# Shaping a minibinder against a Devosia Aha1-like domain

A tryptophan, bulky and aromatic, lies in a helix at this site, with phenylalanines and glutamates nearby. The target is the Activator of Hsp90 ATPase homologue 1/2-like C-terminal domain-containing protein from Devosia, and the binder is a 71-residue minibinder. All structures and outcomes here are computed predictions, and none comes from an assay.

Target sequence: MTKTQHKLEIVRIFEATPEQVYAAWTDIDTMRRWFGHLVEADARVGGSYRVENPSGNGGKFAHVGKYLVLEPARRIVMSFSFEGTETHGFTDEYIEMQFRPLSGGRTEMRFTNAWNGPGMDEAEQGALNEGWTTWFDQLERALSGPDVVALY

Starting binder: SPLRRGIRGLAELLRILGYPEEVIRELRRVRSFEEIDRLLEDLRRRYPDYNVRIVVSERGRVIPIFLPRRR

Each design added replacements to the best binder so far, called the parent, and was compared with it.

## 1. P64T and P68V

Binder P64, in the second strand, grazed target F82, while loop residue P68 rested against target T134 and Q138. With P64T and P68V, the predicted interaction was far weaker than the parent's. No reliable pose emerged, perhaps because these prolines had helped hold the backbone in shape.

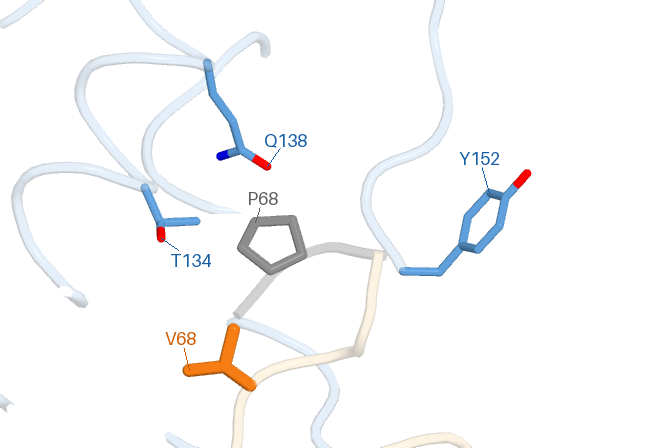
P68V, laid onto the parent's pose near target T134, Q138 and Y152, with the old side chain gray, the new one orange and target residues blue. Here and below, any dashes link polar atoms that lie close in one sampled model; a bond that most other predictions lack is treated as absent in the text.

## 2. L17E and R61Q

In the binder's first helix, L17 lay against target S55 and F61. Binder R61, in the second strand, formed a salt bridge with target E124. L17E and R61Q greatly diminished predicted binding, leaving no trustworthy pose. Putting a charge beside an aromatic ring or losing the ion pair could each explain this.

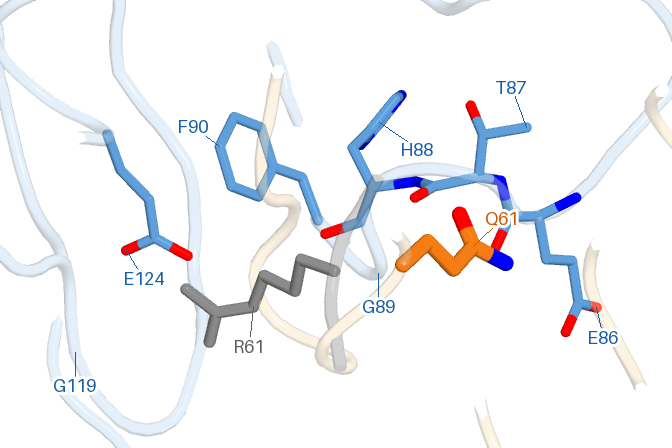
R61Q, laid onto the parent's pose near target H88, G119 and E124.

## 3. N51F and L67P

Binder N51 shared a backbone hydrogen bond with target S55, and L67, in another loop, touched target E130 and T134. Predicted affinity with N51F and L67P improved, making this the parent. F51 made no lasting contact, but P67 met target T134 and W135, and binder Y50 gained a backbone hydrogen bond with target G56. Proline's compact ring may suit the tryptophan, though either replacement could have helped.

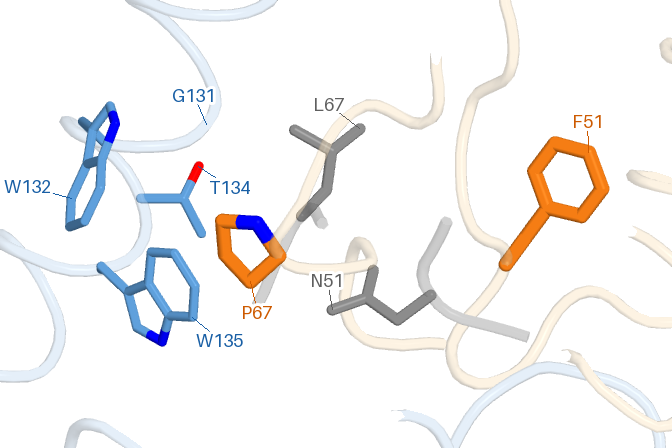
L67P and N51F, with the old binder laid onto the new pose near target G131, T134 and W135.

## 4. E12Y and I16S

In the binder's first helix, E12 hydrogen-bonded to target T85, and I16 covered target F82, G84 and T85. After E12Y and I16S, the binder showed a large loss in predicted affinity and could not be placed reliably. Small, polar serine probably covered the phenylalanine poorly, and tyrosine's bulk may have added trouble.

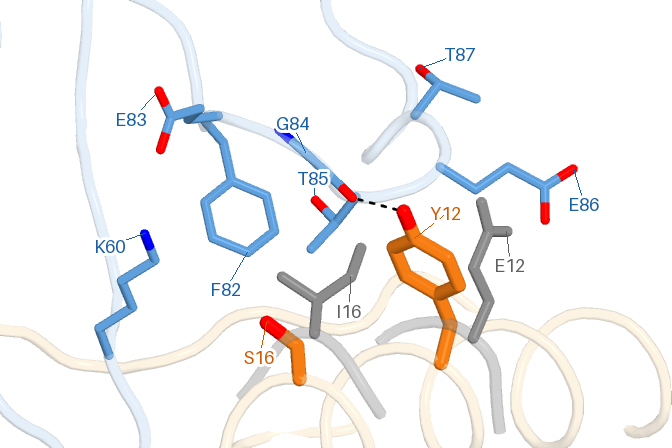
I16S and E12Y beside target F82, G84 and T85.

## 5. L13K and F66D

Binder helix residue L13 touched target F82, while loop residue F66 nestled among target F61, H63, F82 and W135. Carrying L13K and F66D, the binder formed a much weaker predicted interaction, with no dependable pose. Both replacements brought charge to an aromatic patch, where shedding water would probably be costly.

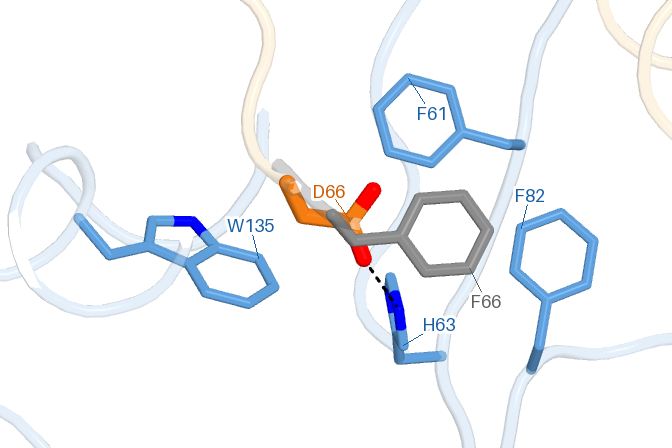
F66D among target F61, H63, F82 and W135.

## 6. L39F and Y47H

Binder L39, in the third helix, had no lasting target contact, and loop residue Y47 leaned on target N57. L39F and Y47H diminished predicted binding. F39 stayed off the interface, while H47 added a hydrogen bond to target N57. However, binder G18 lost its bond to that asparagine, and binder Y50 left target S55. The contacts do not clearly explain the decline.

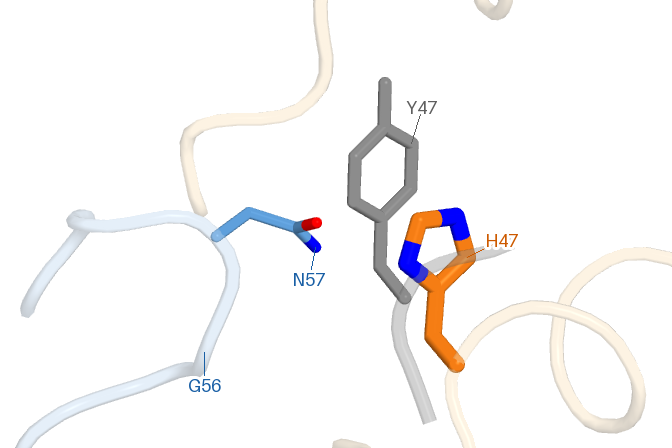
Y47H beside target G56 and N57.

## 7. R53I and R69H

Binder loop residues R53 and R69 both formed salt bridges with target E130. Predicted affinity with R53I and R69H was compromised. I53 only brushed target A127, and H69 held no contact. Leaving the glutamate without these positive partners is the likely reason.

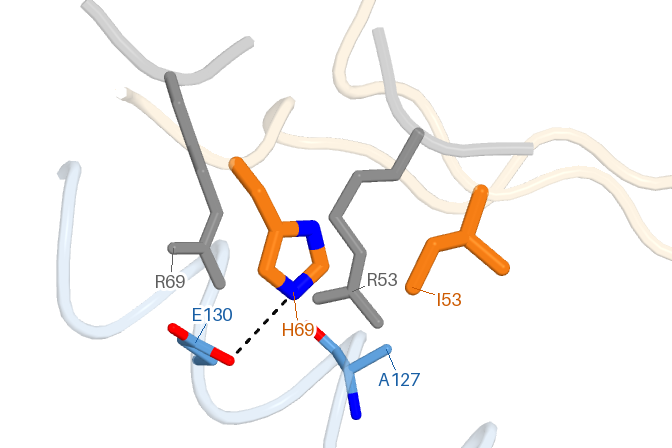
R69H and R53I near target A127 and E130.

## 8. Y50S and I65P

Binder Y50 touched target P54, S55 and Y152, hydrogen-bonding to the backbones of target G56 and Y152. Binder I65, also in a loop, rested on target A127. After Y50S and I65P, predicted affinity was about level, and the parent was kept. S50 touched target N57, and P65 reached target F61 and F82, while binder F66 shifted from those rings toward target L128 and G131. The gains and losses may have cancelled.

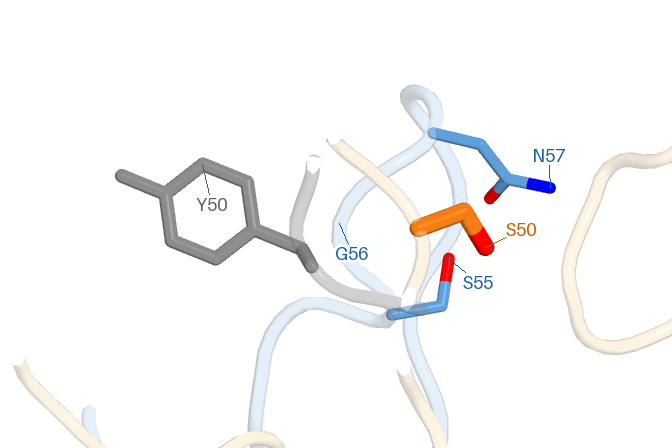
Y50S, with the old binder laid onto the new pose near target S55, G56 and N57.

## 9. Y50F and R53Y

Binder Y50 lay along target P54 and S55 and reached target Y152, while binder R53 paired with target E130. With Y50F and R53Y, the predicted interaction was weaker than the parent's. F50 touched target S55 and G56 without hydrogen bonds, and Y53 merely skimmed target A127. Since design 8 had tolerated losing the tyrosine, the missing salt bridge seems the likelier cause.

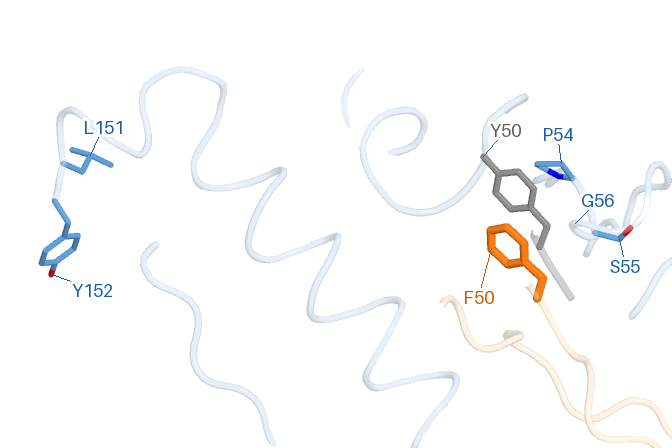
Y50F near target P54, S55, G56 and Y152.

## 10. Y19N and I63R

Binder loop residue Y19 lightly touched target G56 and N57, and I63, in the second strand, sat against target H88 and E124. Y19N and I63R sharply diminished predicted binding, and no credible pose remained. Arginine might have been too long and polar for this space despite the nearby glutamate, though Y19N may share the blame.

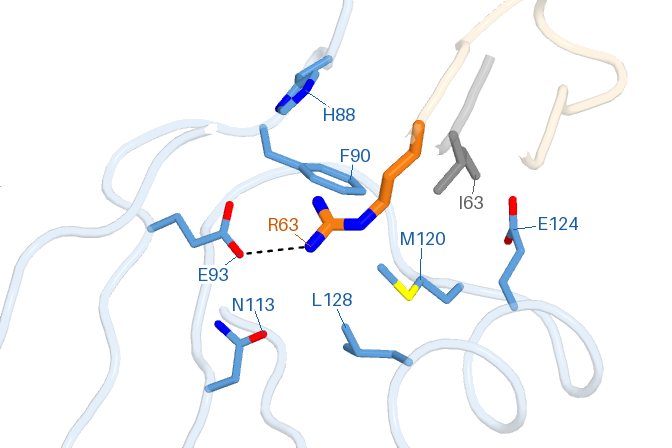
I63R near target H88, M120, E124 and L128.

## 11. I16N and P64H

Binder I16 covered target F82, G84 and T85, and binder P64 now touched target H88. Predicted affinity with I16N and P64H was severely compromised, and the pose was uncertain. As in design 4, position 16 had turned polar beside a phenylalanine. As in design 1, P64 was gone. Either could account for the result.

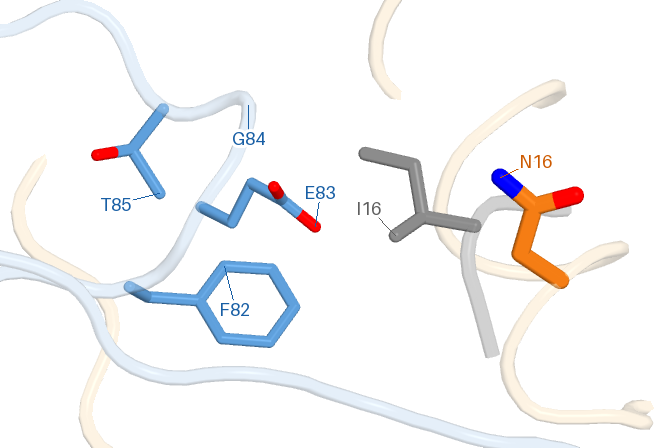
I16N beside target F82, G84 and T85.

## 12. L17V and R53M

Binder L17 lay against target S55 and F61, and binder R53 paired with target E130. After L17V and R53M, the binder showed a loss in predicted affinity. V17 kept the backbone hydrogen bond to target S55 but no longer reached F61, and M53 touched only target A127. Shorter reach and lost charge probably both mattered.

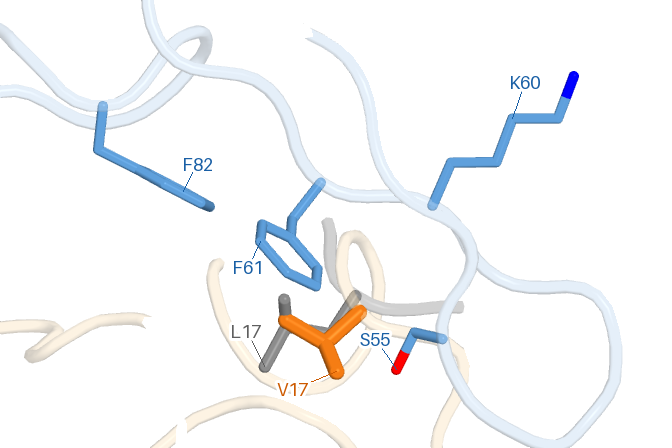
L17V near target S55, F61 and F82.

## 13. P67I and R70N

Binder P67 rested against target T134 and W135. In the same tail, R70 touched target L151 and hydrogen-bonded to the target A150 backbone, but lay near the like charge of target R141. Carrying P67I and R70N, the binder formed a weaker predicted interaction. I67 touched target E130 instead, N70 only grazed target Q138 and R141, and binder R69 lost its salt bridge. These losses apparently outweighed any relief from repulsion.

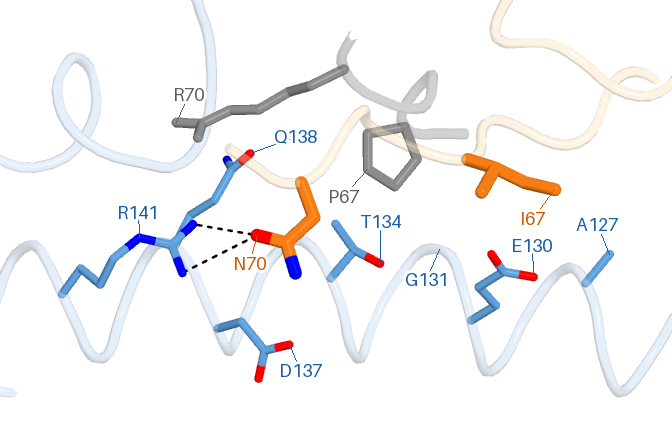
P67I and R70N near target E130, T134, Q138 and R141.

## 14. I16V and Y47S

Binder I16 covered target F82, G84 and T85, and binder Y47 leaned on target N57. I16V and Y47S enhanced predicted binding, and both were carried forward. V16 still touched target F82 and T85, while S47 made only glancing contact. Elsewhere, binder V52 gained a backbone hydrogen bond with target S55, and binder P68 met target N53 and P54. Valine kept the nonpolar character that serine and asparagine lacked, and the gain may have come from the loops resettling.

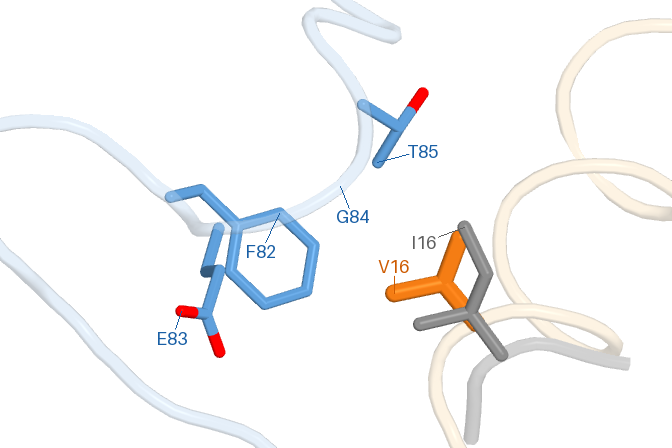
I16V beside target F82, G84 and T85.

## 15. F51M and V62A

Binder F51 brushed target S55 and G56, and V62, in the second strand, brushed target T87 and H88. Predicted affinity with F51M and V62A was compromised. The new residues made the same faint contacts, but binder E12 lost its hydrogen bond to target T85, and binder P68 left target N53 and P54. This suggests an indirect effect through the binder's shape.

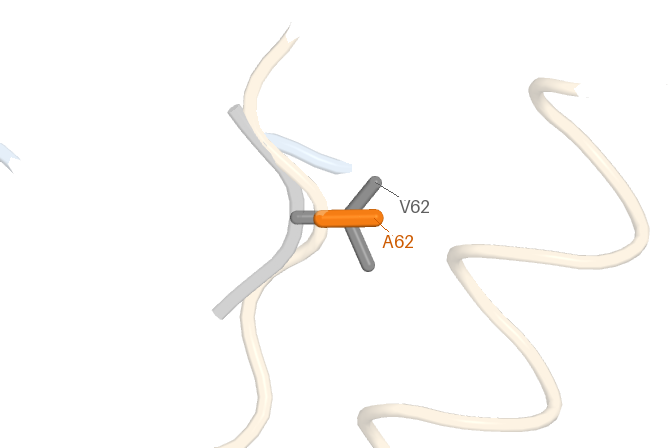
V62A, with no target residue close enough to be drawn.

## 16. V52I and I65S

Binder V52 touched target S55 and F61, with a backbone hydrogen bond to the serine, and binder I65 lay against target A127 and E130. After V52I and I65S, the binder showed a large gain in predicted affinity and became the parent. I52 kept both neighbors but lost the hydrogen bond. S65 hydrogen-bonded to the backbones of target A127 and G131, and binder P67 now touched that glycine too. A small polar side chain plausibly let the loop draw closer to the target helix, although isoleucine's extra bulk at 52 may also have helped.

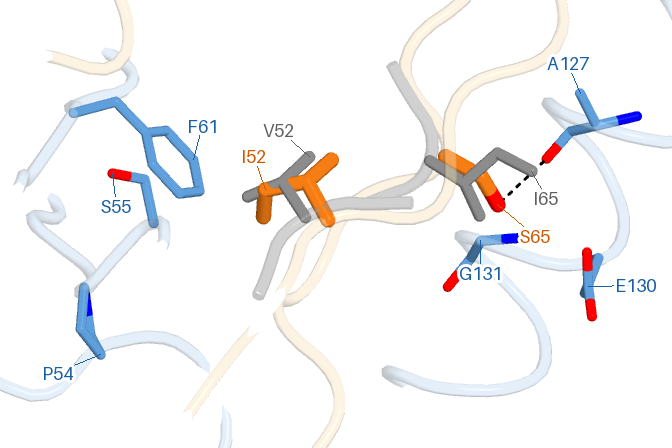
V52I and I65S near target S55, F61, A127 and G131.

## 17. Y50E and V62N

Binder Y50 now rested against target H37 and P54, and binder V62 grazed target H88. With Y50E and V62N, the predicted interaction was far weaker than the parent's and lacked a reliable pose. Position 50 had accepted serine, so glutamate's charge may have been the problem. Asparagine also suits a strand less well than valine does.

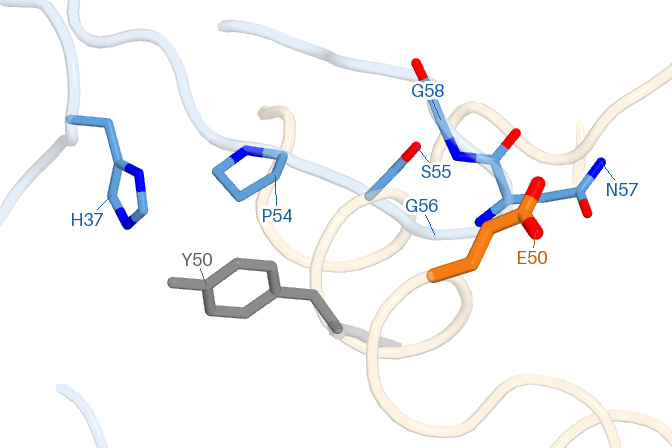
Y50E, laid onto the parent's pose near target H37, P54 and S55.

## What this target wants from a binder

Design 16 was the best overall, predicted to bind far better than the start and with a confidently modelled interface. It carried I16V, Y47S, N51F, V52I, I65S and L67P.

Final binder: SPLRRGIRGLAELLRVLGYPEEVIRELRRVRSFEEIDRLLEDLRRRSPDYFIRIVVSERGRVIPSFPPRRR

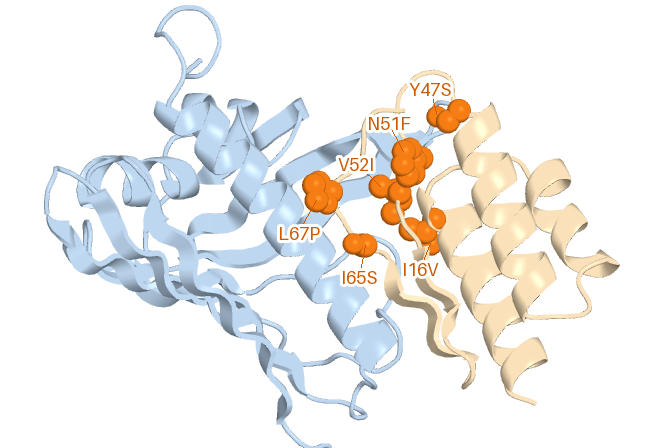
The final complex, with the target pale blue, the binder pale orange and side chains that differ from the start as orange spheres.

Because replacements came in pairs, each position's role is an inference. The predictions favor nonpolar cover over target F61, F82 and W135, supplied by binder L13, V16, L17, I52, F66 and P67. Along the target helix, they favor a nonpolar residue at binder 63 and a serine at 65 that can hydrogen-bond to the backbone. They also favor arginines at binder 53 and 69 for target E130, and at 61 for target E124, which binder R59 also engaged.

The predictions argue against charged or polar side chains on the aromatic patch, shortening binder L17, removing those salt bridges, and replacing the prolines at binder 64, 67 and 68. Even lightly contacting residues such as binder F51 and V62 seem best kept, since they may support the shape of the binding face.